# Side-chain substitutions in a minibinder against N-formylglutamate deformylase

This site on N-formylglutamate deformylase from Pseudomonadota mixes hydrophobic side chains with acidic, basic and neutral polar groups. A binder must cover the former without stripping water from polar atoms that it cannot pair. All structures and outcomes here are computed rather than measured, and real binding may differ.

Target sequence: MELFDQPTPPWWIVQRGDDPIIATAIHDGHGLGPQAAAAMALDEAGRLREEDPHTGQAILDIPTHVIAMRSRFEADLNRSLDTAVYLDPSQSWGLKVWQTTPDGDLLRGMQDYHRGFYQMMGELLDSVVARHGRFVLLDVHSYNHRRDGADAPPTPQEDAPDVNIGTFSMPRDHWAFLLDPLIQSMGEFDFNGRQLDVRENIAFQGKGELARFVHDRYPETGCAIALEFKKFYMDEWTGRPYPDEVAAMRAFINHAAAKARDLLAGAA

Starting 79-residue minibinder: MSEELKELAKLIIKAHEEKGIDIGKVYVDPRSRIVYIYLKNPDGNPKPGYKNPLKAAKELAKVIKKEFGIEVNLLKEEE

This is the structural model for those sequences.
């Protein structure tokens, strides 16, 4: 049985349901192709710092979901094609990503992953529009709040909402009828006996490529929401999940999807 | 991937076979402890003596989660 010589990690996992809500986790991945692994300078712990662990697990109940399986450090799906591979430390927060800078066939292959992803997303979302008319895409990410160490004071709450809603590329007035009550509903959700601090455009504005792609290609029919969880649900240095928090995060995302579905249906 | 997780994946595959569930590709994510299983013909007629493949796979996924803490994500194999 060949399972134990597990092959090169796939590019992504796609589940297709019949639903106008899509969930994506495009920074969950931590796999590297063999050539990328051989050229990589940044070790697994270093990559973990800027990957979004367990976000793939949090979206598994959404009938239509996409989980990227490659690390953002091989090619970042949330950057434009020409900046998706972090060729220079200025593109990667000063991190030295590569022992050997990718070029030639290796770089072309990493860019083919990015091209293929957006071709696949275009096909998927075109089919959703054809079936449902409009859609909401929950683009699920996470972000660090203890950058000075696991035991150091976290980023102050006022600067680090528990969930940051990014709307930079969204035609905001067009989607206000959905987004405003959705944000309110998220803030009311019972998250393990507490309410999460859900705010728009505080820690991040949601300038990622996926949301831009949705809003450019589907300006009236697609609402992409950059849904960014503070890493309260895991130890951001070791990657260890807090199981009850990840389960609640999954339930929170299910709630957000159900609310978004109702709001789309109610606004004929 | 740890030797423990490799052995669990073998048991998971065997458990599907014992339920008459045809599987194709299997991918294991060691960080999240998720096993992605591509089902062959999950909407097809069950083999004689077996339940509907998709229903059986969903029931088995619940057992695996409870017994081993492993999430099984079921996908349809592309035709």
């Amino acid at each position: 049985m060949e399972l134990f010589d597990q092959p090169t990690p796939p590019w992504w996992i796609v589940q297709r349901g019949d639903d106008p809500i899509i969930a994506t986790a495009i920074h969950d991945g931590h796999g590297l192709g063999p050539q990328a692994a051989a050229a990589m300078a940044l070790d697994e712990a270093g990559r973990l710092r800027e990957e979004d662990p367990h976000t793939g697990q949090a979206i598994l109940d959404i009938p239509t979901h996409v989980i990227a399986m490659r690390s953002r450090f091989e090619a970042d799906l949330n950057r434009s094609l020409d900046t998706a591979v972090y060729l220079d430390p200025s593109q990667s927060w000063g991190l030295k990503v590569w022992q050997t800078t990718p070029d030639g066939d290796l770089l072309r292959g990493m860019q083919d992953y990015h091209r293929g992803f957006y071709q696949m997303m275009g096909e998927l979302l075109d089919s959703v529009v054809a079936r449902h008319g409009r859609f909401v895409l929950l683009d699920v990410h996470s972000y660090n709040h203890r950058r000075d160490g696991a035991d150091a004071p976290p980023t102050p709450q006022e600067d680090a909402p528990d969930v940051n809603i990014g709307t930079f590329s969204m035609p905001r007035d067009h989607w206000a009828f959905l987004l405003d009550p959705l944000i309110q509903s998220m803030g009311e959700f019972d998250f393990n006996g507490r309410q999460l601090d859900v705010r728009e455009n505080i820690a991040f504005q949601g300038k990622g490529e996926l949301a831009r792609f949705v809003h450019d290609r589907y300006p009236e029919t697609g609402c992409a929401i950059a849904l960014e969880f503070k890493k309260f649900y895991m130890d951001e240095w070791t990657g260890r999940p807090y199981p009850d928090e990840v389960a609640a995060m999954r339930a929170f995302i299910n709630h957000a999807a159900a609310k978004a579905r109702d709001l789309l249906a109610g606004a004929a | 991937m740890s030797e423990e997780l490799k052995e669990l994946a073998k048991l998971i595959i065997k458990a599907h076979e014992e339920k008459g569930i045809d599987i194709g590709k299997v991918y294991v994510d060691p960080r999240s402890r998720i096993v992605y299983i591509y089902l062959k013909n999950p909407d097809g007629n069950p083999k004689p003596g077996y339940k509907n493949p998709l229903k059986a796979a969903k029931e088995l996924a619940k057992v695996i989660k409870k017994e081993f803490g492993i999430e099984v994500n079921l996908l349809k194999e592309e035709e």

Substitutions are in the binder. Each mutant is made from and compared with the working design, the best so far.

## 1. Tyr27Gln/Arg31Thr

Binder Tyr27 lies against target Gln6, Pro9, Pro10 and Met69, while binder Arg31 touches target His30 and Pro53 and forms a salt bridge with Glu51. With both substitutions, predicted binding comes out far weaker than for the starting design. The mutant cannot be placed reliably. Losing the ring, the positive charge or both may be responsible.

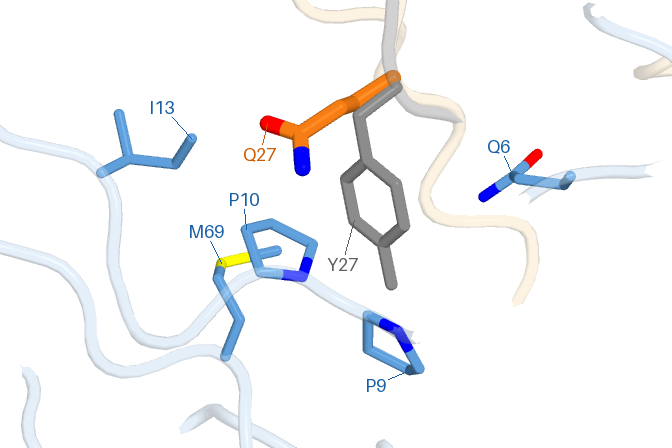
Tyr27Gln, overlaid on the earlier pose near target Gln6, Pro9, Pro10 and Met69, with the old side chain gray, the new orange and target residues blue. The close-ups each come from a single predicted structure, whose polar contacts are dashed; the text counts only contacts that most of the models share.

## 2. Arg31Asp

Binder Arg31, the partner of target Glu51, now changes alone. Predicted affinity is greatly reduced, and no dependable binding geometry emerges. Aspartate cannot keep the salt bridge and is probably repelled by target Asp28 and Glu51.

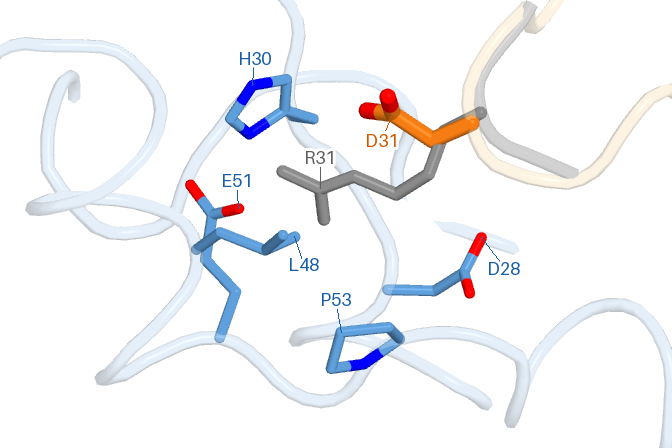
Arg31Asp with target Asp28, His30 and Glu51.

## 3. Asn73Asp

Asn73, on the binder's third strand, hydrogen-bonds to target His65. If aspartate is introduced, binding is expected to improve, and this mutant becomes the working design. Asp73 keeps the bond and also meets target Leu60. Elsewhere, binder Arg31 gains contacts with target Asp28 and Leu48, while binder Val28 loses a backbone hydrogen bond to target Gln6. A carboxylate may be a better partner for histidine than an amide.

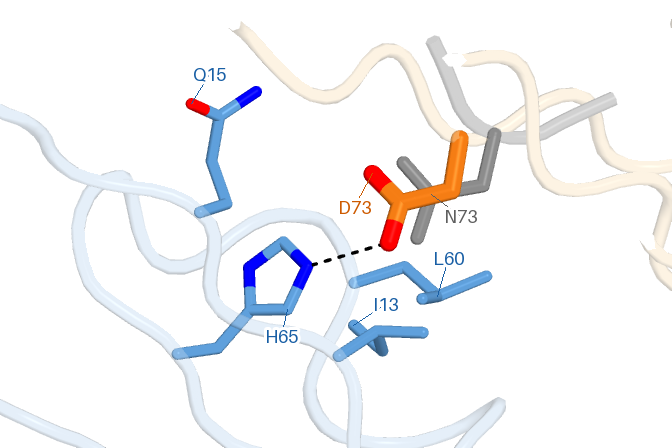
Asn73Asp with target Gln15, Leu60 and His65.

## 4. Tyr27Leu/Val28Leu

On the binder's first strand, Tyr27 touches target Pro10 and Val28 has no consistent partner. The paired leucines greatly weaken the modelled interface, leaving the binder's placement uncertain. Leucine may fit against proline less well than a flat ring does, but the two effects cannot be separated.

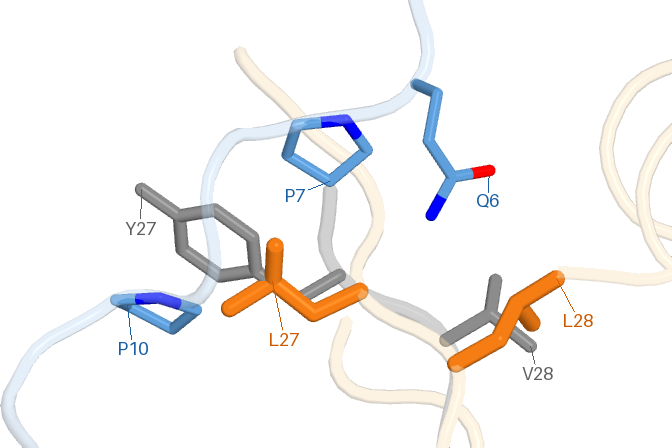
Tyr27Leu/Val28Leu with target Gln6, Pro7 and Pro10.

## 5. Ile12Leu/Ile13Lys

Neither isoleucine, both in the binder's first helix, steadily contacts the target. With Ile12Leu/Ile13Lys, computed binding comes out stronger, and both are carried forward. Leu12 reaches target Phe4, Lys13 meets target Met1, and binder Ser32 gains a backbone hydrogen bond with target Gln57. Better coverage of the target's hydrophobic N-terminus plausibly explains the joint gain.

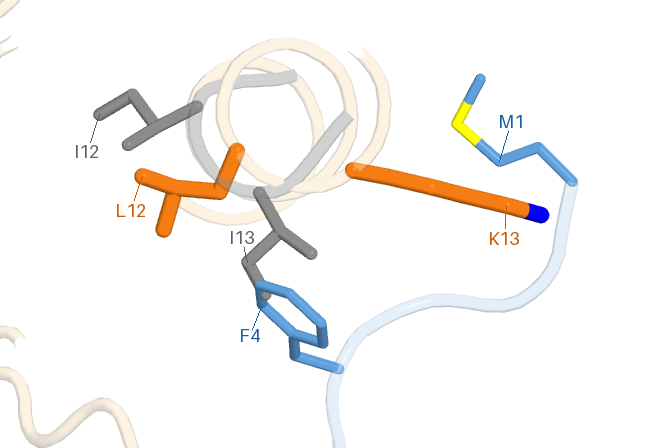
Ile12Leu/Ile13Lys with target Met1 and Phe4, the earlier binder overlaid on the new pose.

## 6. Asp73Ala

Binder Asp73 touches target Leu60 and hydrogen-bonds to His65. Predicted affinity after truncation to alanine is sharply reduced. Ala73 only grazes Leu60, the histidine bond disappears, and binder Leu74 loses its backbone hydrogen bond to target Gln15. The carboxylate appears to help anchor this strand.

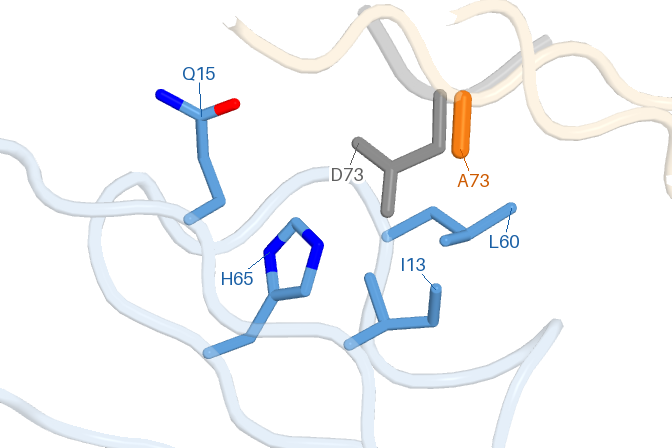
Asp73Ala with target Gln15, Leu60 and His65.

## 7. Leu12Lys/Val26Trp

Binder Leu12 rests against target Phe4, which binder Val26 only brushes. If lysine and tryptophan replace them, binding is predicted to weaken. Lys12 forms a salt bridge with target Asp5, Trp26 merely skims Phe4 and Asp5, and binder Tyr38 loses contact with target Ile13. The ion pair may not repay the lost hydrophobic contact, although either substitution could be the cause.

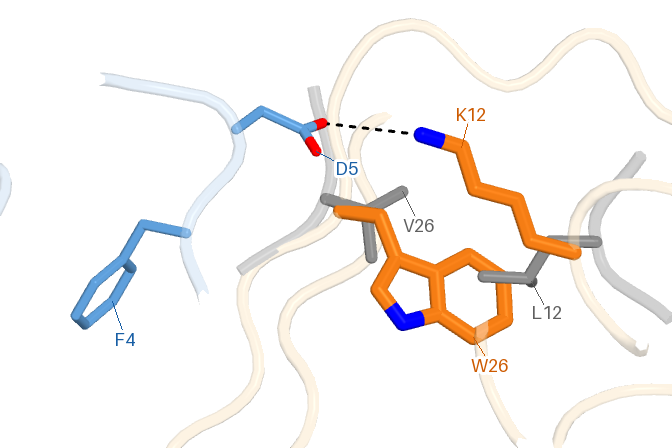
Leu12Lys/Val26Trp with target Phe4 and Asp5.

## 8. Asp73Asn

Binder Asp73, beside target Leu60 and His65, reverts to its starting identity. The modelled interface is much weaker. Asn73 keeps both contacts, though binder Tyr36 and Tyr38 lose target Ile67 and Ile13, respectively. The local contacts do not explain the drop; because the two side chains are nearly the same shape, charge is the likely factor.

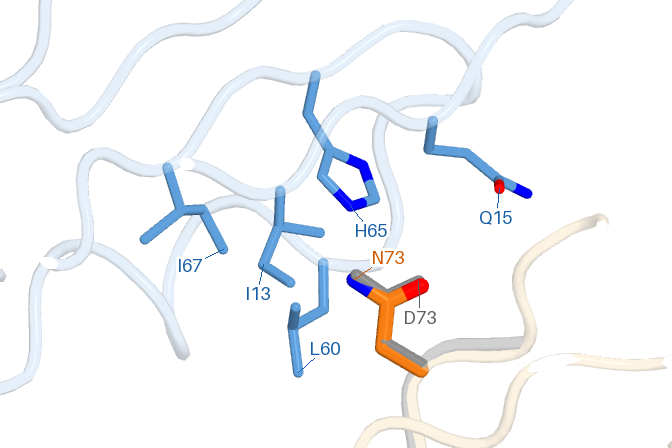
Asp73Asn with target Ile13, Leu60, His65 and Ile67.

## 9. Glu78Gln

Glu78, near the binder's C-terminus, has no lasting target contact. With glutamine, predicted binding comes out about equal to that of the working design, which is retained. Gln78 is likewise unengaged, so this charge seems to matter little.

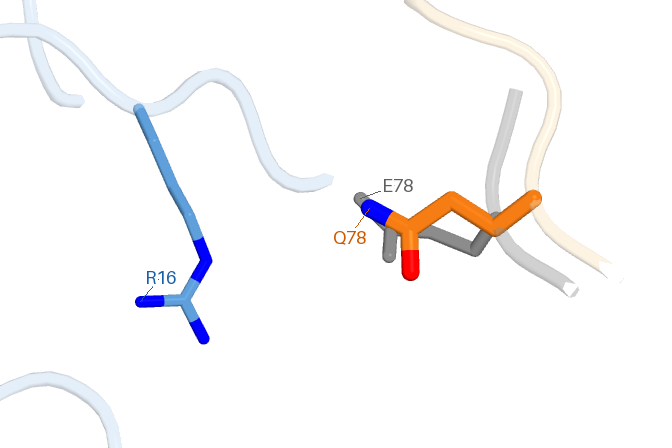
Glu78Gln with target Arg16.

## 10. Val28Tyr/Asp73Met

Binder Val28 lightly touches target Gln6, and binder Asp73 engages target Leu60 and His65. Computed affinity after the double substitution is greatly reduced. Tyr28 still only grazes Gln6. Met73 lies against target Gln15, Leu60 and His65 without a hydrogen bond, and binder Arg31 and Ser32 lose contacts. Nonpolar bulk probably cannot replace the carboxylate, though the tyrosine may also contribute.

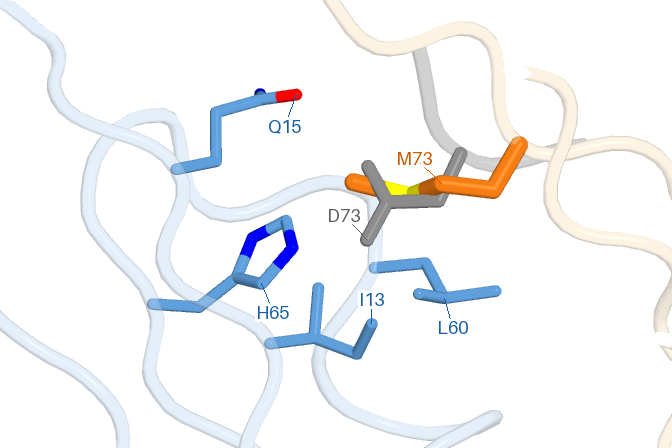
Asp73Met with target Gln15, Leu60 and His65.

## 11. Leu5Glu/Val28Phe

Leu5, in the binder's first helix, has no regular target partner, and Val28 skims target Gln6. If both substitutions are introduced, binding is expected to improve, and they enter the working design. Phe28 settles against target Phe4, which Glu5 just brushes. Binder Leu12 and Tyr27 gain target Leu3 and Met69, respectively. Aromatic contact is a plausible reason, but is not isolated from the glutamate's effect.

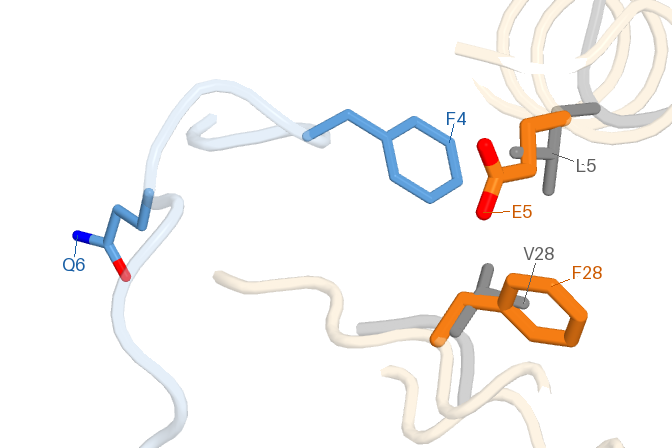
Leu5Glu/Val28Phe with target Phe4 and Gln6.

## 12. Tyr50Val

Tyr50 occupies a binder loop away from the target. Valine leaves the predicted interface about as strong as before and is not adopted. It also makes no persistent contact, which presumably explains the tolerance.

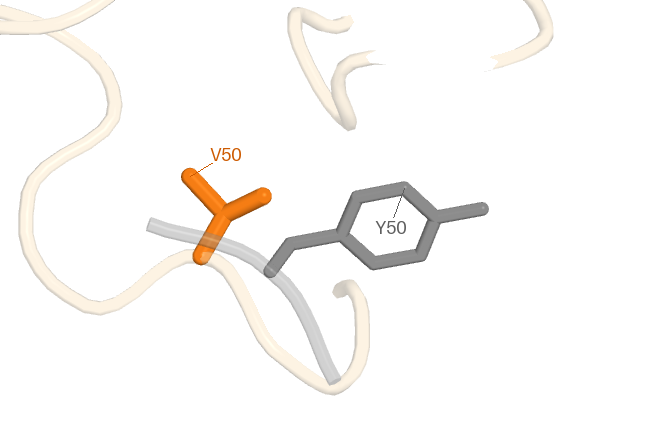
Tyr50Val, with no target residue near enough to show.

## 13. Ser32Tyr

Binder loop residue Ser32 makes a backbone hydrogen bond with target Gln57. With tyrosine, modelled binding comes out far weaker. Tyr32 instead touches target Asp28 and His54, and binder Arg31 loses its bond to the Asp28 backbone. The large ring probably displaces the loop, a cost that a new salt bridge between binder Glu78 and target Arg16 does not offset.

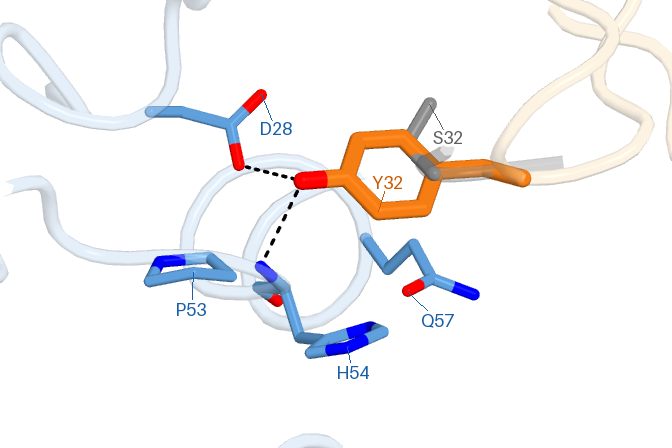
Ser32Tyr with target Asp28, His54 and Gln57.

## 14. Ile34Thr/Leu74Ser

Ile34, on the binder's second strand, sits against target Gln57 and Leu60, while binder Leu74 makes a backbone hydrogen bond with target Gln15. Predicted affinity after the two substitutions falls steeply, and no reliable complex is obtained. The smaller polar side chains may remove hydrophobic contact or destabilize the binder's sheet.

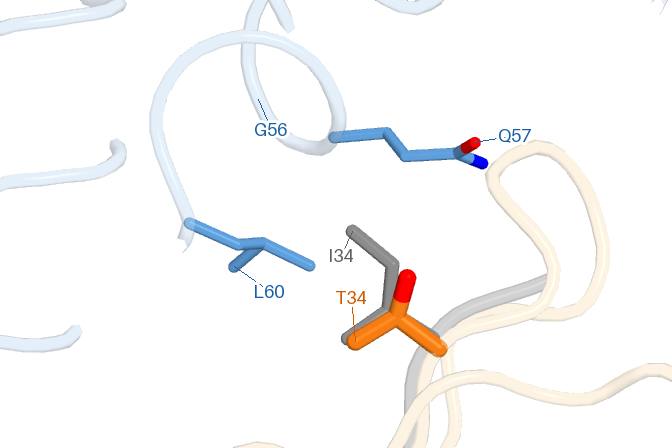
Ile34Thr, overlaid on the earlier pose, with target Gly56, Gln57 and Leu60.

## 15. Ala9Val/Asp73Asn

Ala9, in the binder's first helix, touches target Leu3 and Phe4. Binder Asp73 now hydrogen-bonds to target Gln15 as well as His65. If both are replaced, binding is predicted to weaken greatly. Val9 retains only Phe4, Asn73 lacks the Gln15 bond, and binder Phe28 loses target Phe4. Asp73Asn alone was very costly in mutant 8, so valine's share is unknown.

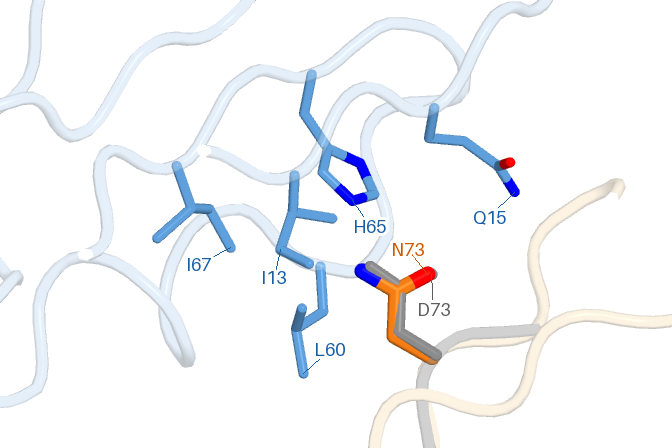
Asp73Asn with target Gln15, Leu60 and His65.

## Final design and site preferences

The best design is mutant 11, which carries Leu5Glu/Ile12Leu/Ile13Lys/Val28Phe/Asn73Asp. Its interface is modelled with confidence, and its predicted binding is far stronger than the starting design's.

Final sequence: MSEEEKELAKLLKKAHEEKGIDIGKVYFDPRSRIVYIYLKNPDGNPKPGYKNPLKAAKELAKVIKKEFGIEVDLLKEEE

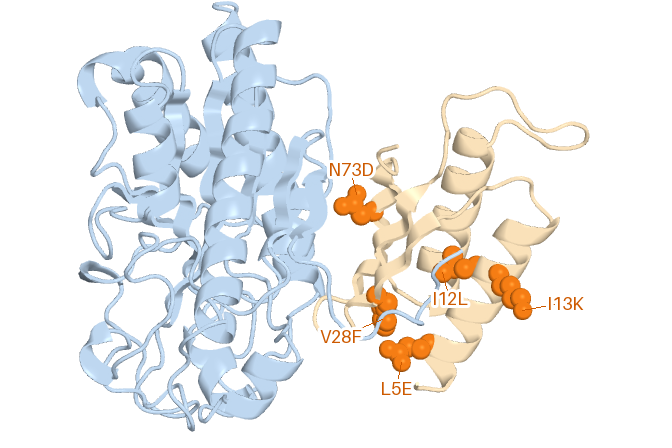
The final complex, with the target pale blue, the binder pale orange and side chains differing from the start as orange spheres.

The predictions most clearly favor two charged binder residues: arginine at 31, facing target Asp28 and Glu51, and aspartate at 73, bonded to target Gln15 and His65. They also prefer small serine to tyrosine at binder position 32. Single substitutions support all three.

Paired substitutions and contacts suggest, less firmly, a preference for hydrophobic cover. Binder Ala9, Leu12 and Phe28 surround target Leu3 and Phe4, binder Tyr27 lies over target Pro9, Pro10 and Met69, and binder Ile34, Tyr36 and Leu75 span the patch formed by target Ile13, Leu60 and Ile67.

The predictions disfavor an acid at binder position 31, a bulky ring at 32, a neutral residue at 73 and, tentatively, polar replacements at 12, 27 and 34. The changes tried at positions 50 and 78, outside the interface, offer no computed gain.